Notes on a Nanobody Facing a Charged Helical Surface of a TetR-Family Regulator

The target is the C-terminal domain of a TetR-type transcriptional regulator from Hornefia. The site poses a problem of mixed chemistry. Most of it is helical and rich in positive charge (R31, R38, R41, K42), with an aromatic residue, Y35, among the arginines. At one edge the character reverses, where D114 and E116 bring negative charge. A binder must therefore answer basic and acidic groups a short distance apart, while still burying enough nonpolar surface to hold on. Every structure and every outcome described here is computed; nobody has measured binding for any of these designs.

Target sequence: MADLCRQTIFCDLASTLQDNTGYDQWVDGFRSILYYGRANRKMFFHIFFSDYRSSLMTALDEYSHNIIRKAIRRCADDSRISVSSETINFMSDFYYFVFIGVIRQDISTRFSSDPEQILAGCQVTMESSIQKSLMKFAAAGK

The binder is a nanobody, a single antibody domain that makes contact mainly through three loops, CDR1, CDR2 and CDR3. Residues are numbered sequentially along each chain as shown.

Starting binder sequence: QVQLVESGGGLVQVGGSLRLSCVVSGSVSDLNYIGWYRQAPGKRREMVADIVRDDDTGYAGSVKGRFTISRDNAKKTSYLQMNNVKPEDTGVYYCRLYSRGLYWGQGTQVTVSS

Computed backbone of the complex, before any changes:
């Protein structure tokens, strides 16, 4: 039951995405999560307060990590910045925790916020920080 | 290929009523999210109402109790019934569809006069 629930959510999210492998396209992946949640908000609200909460969060984790890691790797490649895999993993985890926190808050308030305002705030906050952080890590030999 | 066309905007007196329509044309996989947004001059675009799977509805606090969102899936049309309108309801009203992609309509102007 829990495994089927997780796979269904992941497959639904994957099927609603265009190929968003570039840095500037992670926004579309996150937008898809926000609107998928709204399109199914009764279901997600009930799952969030049920025994299947951890399955929901695992599915969101798998999907979000995939998008974020690809965006960071693409940004490094496009900027010709070389960093260690430990740096990529740290940055991926860092931004993942921010996004999952935003998603959890959105679910807990029954999707009451404007999804475009959420997304715009995340985008403004992060727009230059990924590339700038990669440059600083590379300069430090990390 | 997918198009959203809003209609029903116009001039309305304070306290009056107006009904907006959004017709979805083209090939879509579902209509599980339709939202109405509005933008007043010099303001950011804001969500007004949405209707999702199983006709579950949500409203911005500023319009709750005055506006009603509905849809007819057979006609691929969403309606926004605006009652007891106020001057602050003036703006361009847009519909938004999520269906394996995100789409906006062109907007319809609503002007509330005293």
């Amino acid at each position: 039951m829990a495994d089927l629930c997780r796979q269904t959510i992941f497959c639904d999210l994957a099927s609603t995405l265009q190929d968003n492998t570039g840095y500037d396209q992670w926004v579309d992946g996150f937008r898809s999560i926000l609107y998928y949640g709204r399109a199914n908000r009764k279901m997600f609200f009930h799952i969030f307060f049920s025994d299947y909460r951890s399955s929901l969060m695992t599915a969101l984790d798998e999907y979000s990590h995939n998008i974020i890691r690809k965006a960071i790797r693409r940004c490094a490649d496009d900027s010709r910045i070389s960093v260690s895999s430990e740096t990529i993993n740290f940055m991926s985890d860092f931004y993942y925790f921010v996004f999952i926190g935003v998603i959890r808050q959105d679910i807990s308030t029954r999707f009451s916020s404007d999804p475009e305002q959420i997304l715009a705030g995340c985008q403004v906050t992060m727009e230059s920080s990924i590339q700038k952080s990669l440059m600083k890590f590379a300069a430090a030999g990390k | 290929q997918v198009q959203l066309v809003e209609s029903g905007g116009g001039l309305v007196q304070v306290g009056g009523s107006l009904r907006l329509s959004c017709v979805v044309s083209g090939s879509v996989s579902d209509l599980n999210y339709i939202g109405w947004y509005r933008q007043a001059p010099g303001k950011r675009r804001e969500m007004v109402a949405d209707i999702v799977r199983d006709d579950d509805t949500g409203y911005a606090g500023s319009v709750k109790g005055r506006f009603t969102i509905s849809r007819d899936n057979a006609k691929k049309t969403s309606y926004l019934q605006m009652n007891n309108v106020k001057p602050e309801d003036t703006g361009v009203y847009y519909c938004r569809l999520y269906s394996r992609g995100l789409y906006w309509g062109q907007g319809t102007q609503v002007t509330v006069s005293s």

In the starting model, CDR2 faces the basic helix: D50 and D56 both form salt bridges with target R41, V52 packs against R38, A39 and R41, and R53 hydrogen-bonds to N40. From CDR1, Y33 lies against Y35, R38 and A39. In CDR3, R96 pairs with E116 but also sits near the like-charged R31, while Y98 and L102 pack around Y35. This is the first parent sequence, and each variant below is compared with the parent of its moment.

1. The swap is D56S, in CDR2. In the parent sequence D56 forms a salt bridge with target R41 and packs against K42. Predicted outcome: a large loss of affinity, so D56 stays. The model gives no trustworthy placement for this variant, so its new contacts cannot be read. The likely reason is charge: serine is neutral and cannot replace the aspartate's salt bridge to arginine.

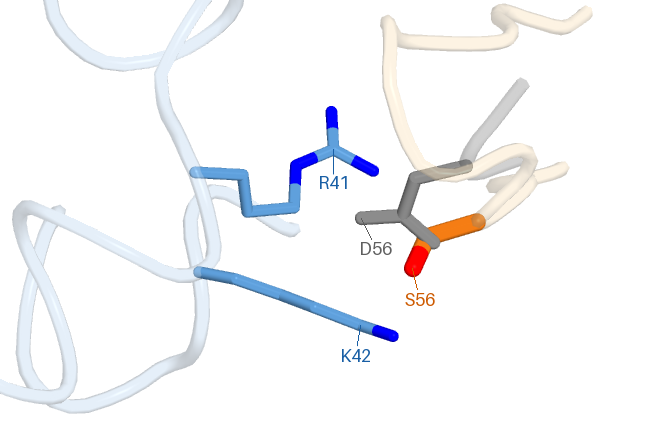
Close-up of D56S near target residues R41 and K42, with the old side chain in gray, the new one in orange and the target in blue. Here and below, any dashes link polar atoms that lie close in one sampled model; only those that persist from model to model count as bonds in the text.

2. Three CDR2 swaps come together: D50Q, V52I and R53H. In the parent sequence D50 forms a salt bridge with target R41, V52 packs on R38, A39 and R41, and R53 hydrogen-bonds to N40. In this variant, the interaction with the target is predicted to be greatly weakened, and none of the swaps is kept. No reliable pose emerges. Glutamine is polar but uncharged, so losing the D50 salt bridge may contribute, though the three effects cannot be separated.

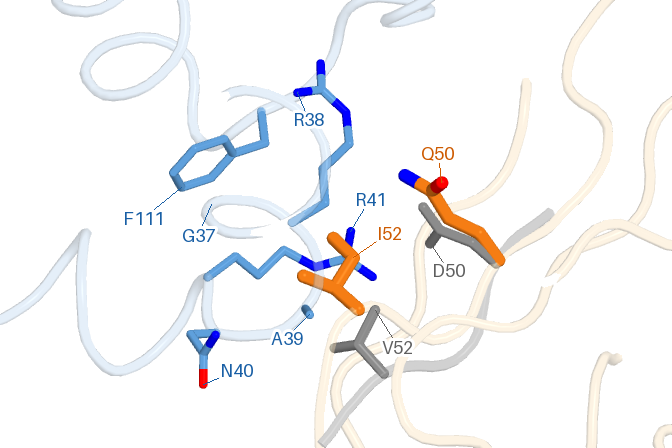
Close-up of V52I and D50Q, laid onto the earlier design's pose, near target residues R38, A39, N40 and R41.

3. This variant carries N32K in CDR1 with R53G and G58H in CDR2. N32 only grazes target A39, R53 hydrogen-bonds to N40, and G58 lightly touches R41. For the binder carrying all three, the association is predicted to be strongly disfavored relative to the parent sequence, which remains unchanged. The binding mode is again unresolved. Glycine has no side chain with which to reach N40, which may be part of the cost, but the swaps were not tested apart.

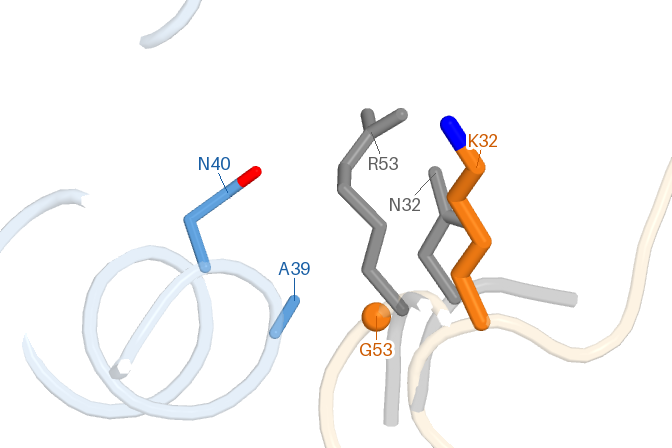
Close-up of R53G and N32K, laid onto the earlier design's pose, near target residues A39 and N40.

4. The swap is N32D, alone, in CDR1. N32 makes only slight contact with target A39. Predicted outcome: a gain of affinity, and D32 is carried forward into a new parent sequence. D32 touches A39 as lightly as N32 did. The modelled changes lie elsewhere: R96 now pairs with D114 instead of E116, packs against E116 and is no longer close to R31, while Y37 packs on D114. Y33 gives up its contact with A39. A negative charge facing a largely basic surface may help, but no direct contact at position 32 demonstrates it.

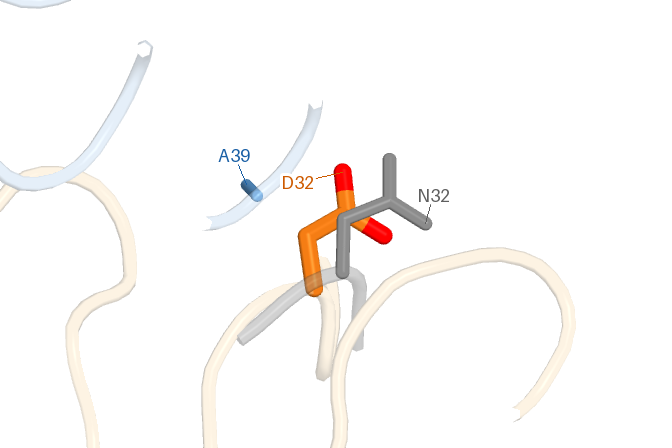
Close-up of N32D near target residue A39.

5. The swaps are V28T and D32N in CDR1 and G58N in CDR2; D32N restores the starting residue. In the parent sequence V28 has no steady contact with the target, D32 grazes A39, and G58 lightly touches R41. In this variant, the interaction with the target is predicted to be weakened, and D32 stays in the parent. N58 does gain a hydrogen bond to the backbone of F111, while N32 still only grazes A39 and Y98 loses its packing on S32. Evidently one added hydrogen bond does not offset the rest, though which swap costs most is unknown.

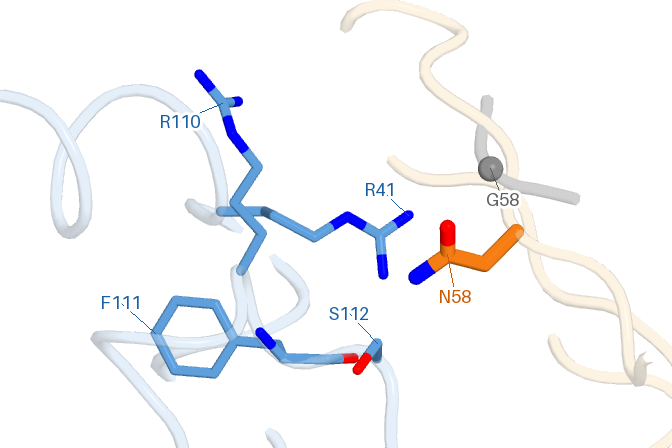
Close-up of G58N near target residues R41, R110, F111 and S112.

6. The swap is L102M, in CDR3. L102 packs on target R31, Y35 and E116. For the binder carrying methionine, the association is predicted to be strongly disfavored relative to the parent sequence, so L102 stays. No dependable pose is available. Leucine and methionine are both nonpolar and similar in size, so the contacts offer no clear explanation for so large an effect.

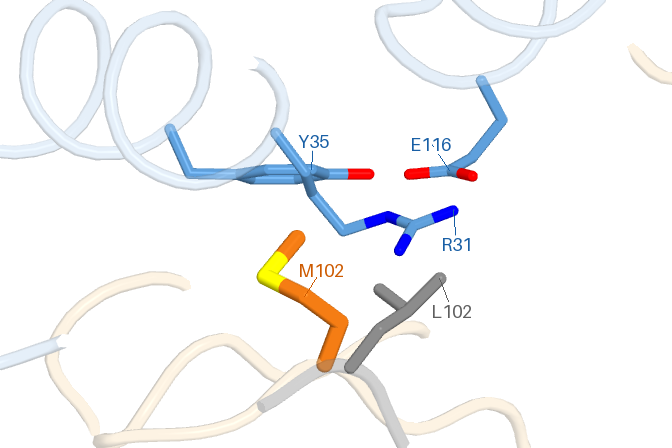
Close-up of L102M, laid onto the earlier design's pose, near target residues R31, Y35 and E116.

7. Three CDR3 swaps are made at once: R96D, Y98W and L102I. R96 hydrogen-bonds to target Y35, packs on Y35 and E116, and forms a salt bridge with D114. Y98 packs on R31, S32 and Y35 and hydrogen-bonds to S32, and L102 packs on R31, Y35 and E116. Predicted outcome: a large loss of affinity; the parent sequence is unchanged. The model does not settle on a pose. One plausible factor is R96D, which would put a negative charge beside the acidic D114 and E116, but the other two swaps could matter as well.

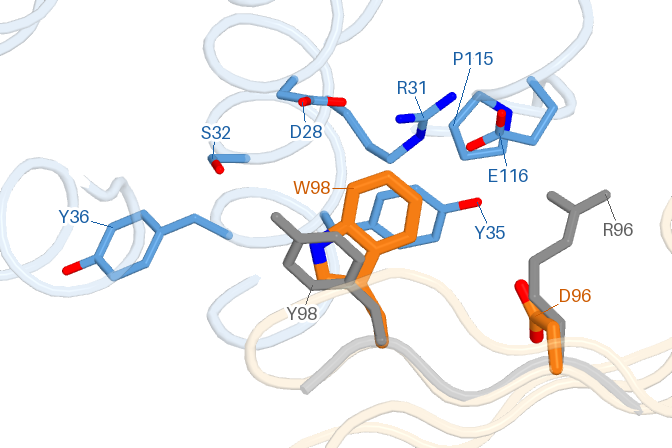
Close-up of Y98W and R96D, laid onto the earlier design's pose, near target residues R31, S32, Y35 and E116.

8. One swap falls in each loop: Y33H in CDR1, D50S in CDR2 and R100Y in CDR3. Y33 packs on target Y35 and R38, D50 forms a salt bridge with R41, and R100 makes light contact with S15 and T16. In this variant, the interaction with the target is predicted to be greatly weakened, and nothing is carried forward. The new contacts cannot be read with confidence. Serine's lack of charge removes the partner for R41, a likely but unisolated contribution.

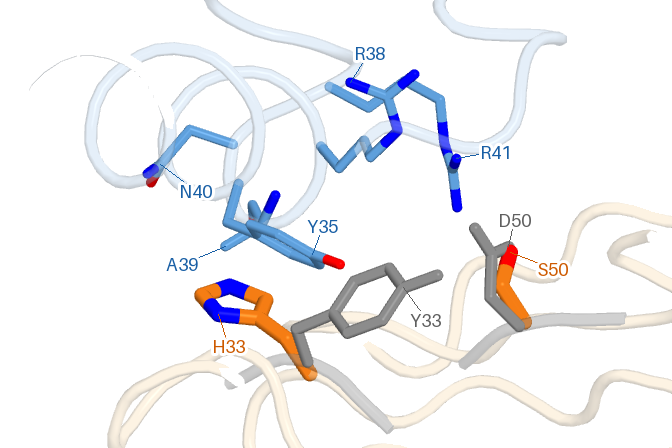
Close-up of Y33H and D50S, laid onto the earlier design's pose, near target residues Y35, R38 and R41.

9. The swaps are D32N in CDR1 with V52S and D56H in CDR2. D32 grazes target A39, V52 packs on R38, A39 and R41, and D56 forms a salt bridge with R41 while packing on K42. For the binder carrying them, the association is predicted to be strongly disfavored relative to the parent sequence, which stands. Here the contacts can be seen. S52 keeps only A39, and H56 packs on R41 without a salt bridge. Further away, R96 loses D114 and E116, and Y37 loses D114. The gains are modest: Y33 packs on A39, D54 packs on K42, and the backbones of R53 and A39 hydrogen-bond. Lost charge pairing and lost nonpolar packing together fit the result.

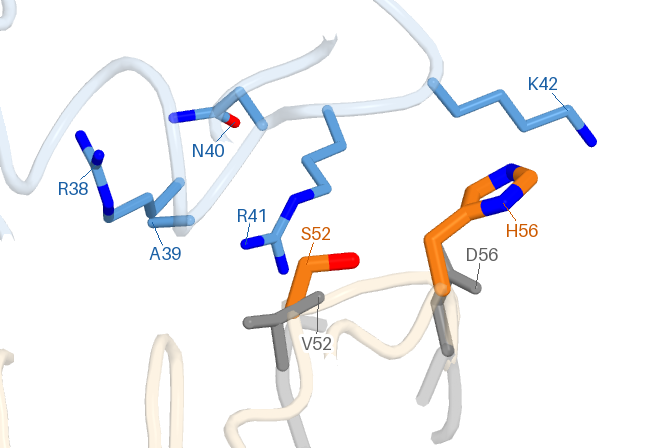
Close-up of V52S and D56H near target residues R38, A39, R41 and K42.

10. This variant combines R53V and G58A in CDR2 with R96Y in CDR3. R53 hydrogen-bonds to target N40, and G58 lightly touches R41. R96 hydrogen-bonds to Y35, packs on Y35 and E116, and forms a salt bridge with D114. Predicted outcome: a large loss of affinity, with the parent sequence retained. No firm pose is produced. Valine's side chain cannot hydrogen-bond to N40 and tyrosine cannot form the salt bridge to D114, so either loss may contribute.

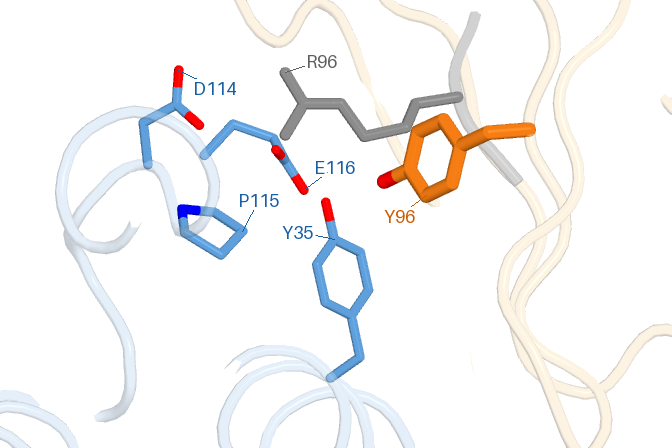
Close-up of R96Y near target residues Y35, D114, P115 and E116.

11. The swaps are D32N in CDR1 with R96N and L102Q in CDR3. D32 grazes target A39. R96 hydrogen-bonds to Y35, packs on Y35 and E116, and pairs with D114. L102 packs on R31, Y35 and E116. In this variant, the interaction with the target is predicted to be strengthened, and all three swaps are carried forward, so the parent sequence now has N32, N96 and Q102. N96 keeps the hydrogen bond to Y35 but gives up the salt bridge. Q102 hydrogen-bonds to R31, Y35 and E116 and still packs on R31. Nearby, Y37 hydrogen-bonds to Y35 and shifts its packing from D114 to E116, and the backbone of M47 hydrogen-bonds to D114. A neutral polar side chain can serve both basic and acidic neighbors, which suits this mixed spot, although no single swap can claim the gain.

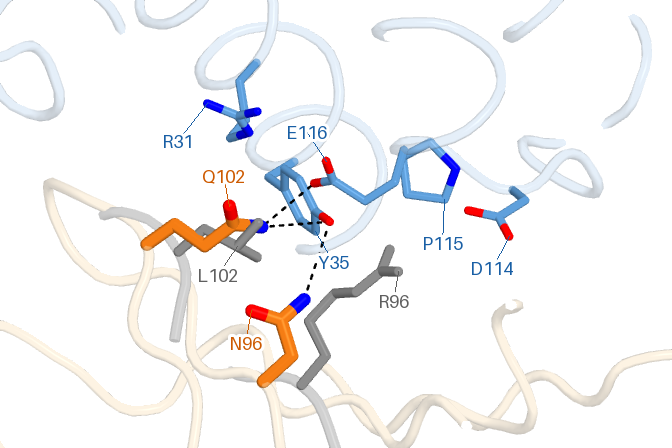
Close-up of L102Q and R96N near target residues R31, Y35, D114 and E116.

12. The swap is R53F, alone, in CDR2. R53 hydrogen-bonds to target N40. For the binder carrying phenylalanine, the association is predicted to be strongly disfavored relative to the parent sequence, and R53 stays. The modelled placement is too uncertain to interpret. Phenylalanine's side chain cannot hydrogen-bond, so the link to N40 would be lost.

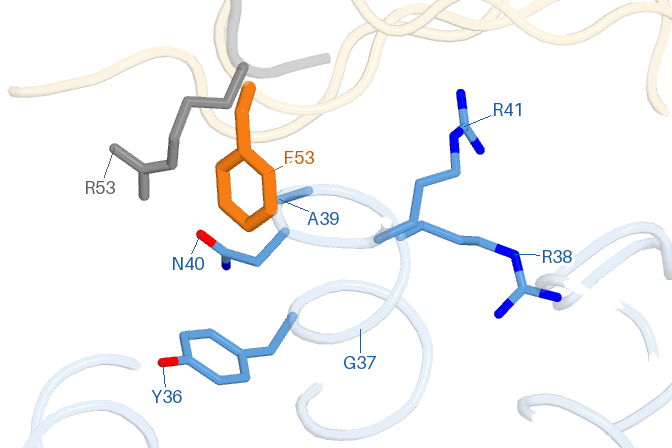
Close-up of R53F, laid onto the earlier design's pose, near target residues R38, A39, N40 and R41.

13. The swaps are N32D in CDR1, G58L in CDR2 and Y98K in CDR3. N32 grazes target A39, G58 lightly touches R41, and Y98 packs on R31, S32 and Y35. Predicted outcome: a large loss of affinity, and the parent sequence is kept. The model offers no settled pose. Lysine gives up the aromatic ring and adds a positive charge near R31, a reasonable suspect among three untested parts.

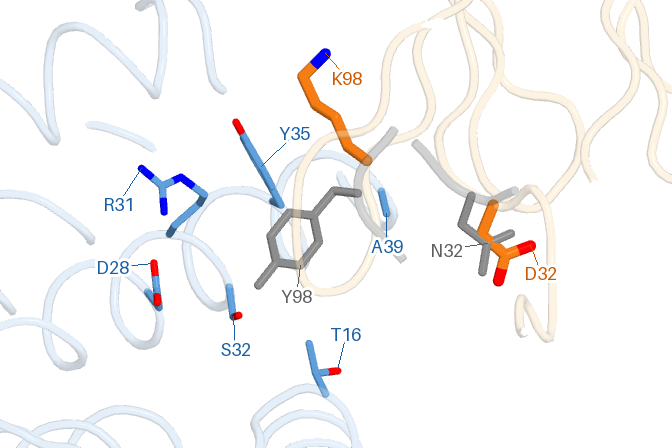
Close-up of Y98K and N32D near target residues R31, S32, Y35 and A39.

14. The swaps are N32K in CDR1 with R100K and Q102L in CDR3; the last restores the starting leucine. N32 grazes target A39. R100 hydrogen-bonds to the backbone of S15 and packs on S15 and T16. Q102 hydrogen-bonds to R31, Y35 and E116 and packs on R31. In this variant, the interaction with the target is predicted to be weakened, so the parent sequence does not change. K32 still only grazes A39, K100 just brushes T16, and L102 packs on R31 and Y35 without hydrogen bonds. Y98 gains a hydrogen bond to T16, but V52 loses R38 and R41, and R53 loses N40. The loss of polar contacts in CDR3 is a likely factor, shared among the swaps.

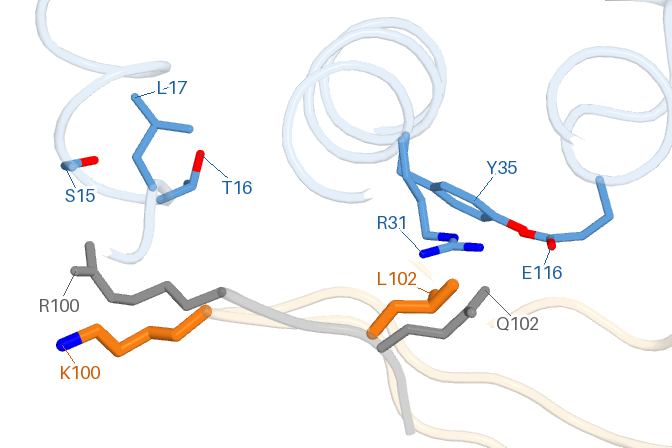
Close-up of Q102L and R100K near target residues S15, T16, R31, Y35 and E116.

15. The swap is D50Y, alone, in CDR2. D50 forms a salt bridge with target R41. For the binder carrying tyrosine, the association is predicted to be strongly disfavored relative to the parent sequence, which keeps D50. No pose can be trusted here. Tyrosine is bulkier and lacks the negative charge that pairs with R41, which probably explains the drop.

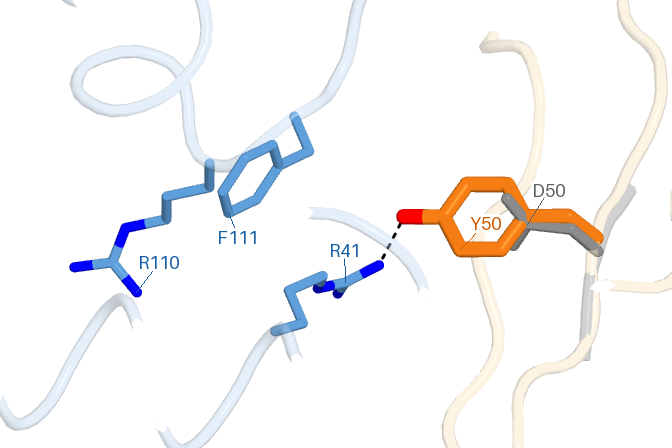
Close-up of D50Y near target residues R41, R110 and F111.

16. The swap is Y98F, alone, in CDR3. Y98 packs on target R31, S32 and Y35. Predicted outcome: no real change in affinity, and the parent sequence keeps Y98. F98 packs on the same three residues. The two side chains differ only by a hydroxyl, which makes no hydrogen bond to the target in the parent model, so the aromatic ring appears to be what counts.

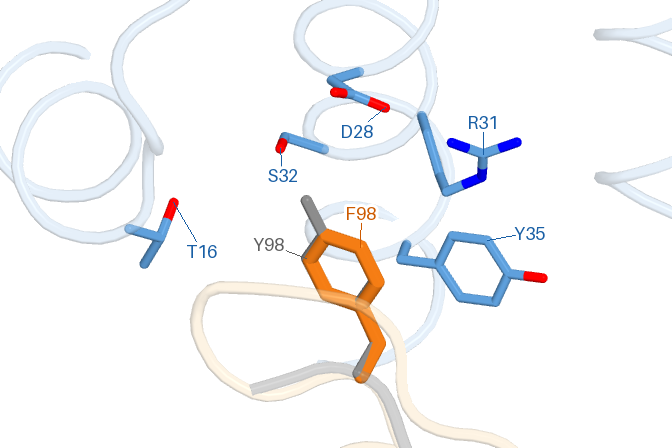
Close-up of Y98F near target residues R31, S32 and Y35.

The best design overall is the parent sequence established by variant 11. It differs from the starting binder at two positions, R96N and L102Q, and its predicted affinity is far better than the start's. The modelled interface carries moderate confidence.

Final binder sequence: QVQLVESGGGLVQVGGSLRLSCVVSGSVSDLNYIGWYRQAPGKRREMVADIVRDDDTGYAGSVKGRFTISRDNAKKTSYLQMNNVKPEDTGVYYCNLYSRGQYWGQGTQVTVSS

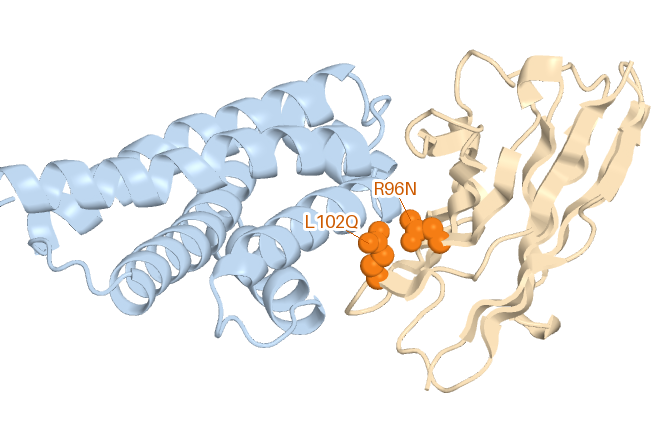
The whole final complex, with the target in pale blue, the binder in pale orange and the side chains that differ from the start as orange spheres.

What does this target want from a binder? The predictions favor negative charge in CDR2 against R41. D50 and D56 both supply it, and replacing either one alone with a neutral residue (D50Y, D56S) is predicted to be very costly. They also favor arginine at 53, beside N40: phenylalanine alone fails there, and histidine, glycine and valine all appear in losing combinations. V52 is best left as a compact nonpolar residue between these charges, though its replacements were only tried in company.

In CDR3, position 98 calls for an aromatic ring. Tyrosine and phenylalanine are predicted to be equivalent, while lysine and the larger tryptophan occur only in losing combinations. Positions 96 and 102 lie where basic and acidic target residues meet, and the favored pair there is N96 with Q102, neutral and polar, although their separate shares are unknown. Methionine at 102 is disfavored by itself, for reasons the contacts do not show. R100 is worth keeping for its contact with S15, with the caution that its swaps never stood alone.

Other positions are less settled. Y33 packs on Y35 and R38, and its one replacement, histidine, came in a losing group. Aspartate at 32 helped the starting design, yet the final design has asparagine there, so its value may depend on its surroundings; lysine at 32 appears only in losing groups. Every replacement of G58 was also part of a losing group, so glycine is the cautious choice. Above all, the predictions advise against removing the acids that face R41 and against placing an acid beside D114 and E116.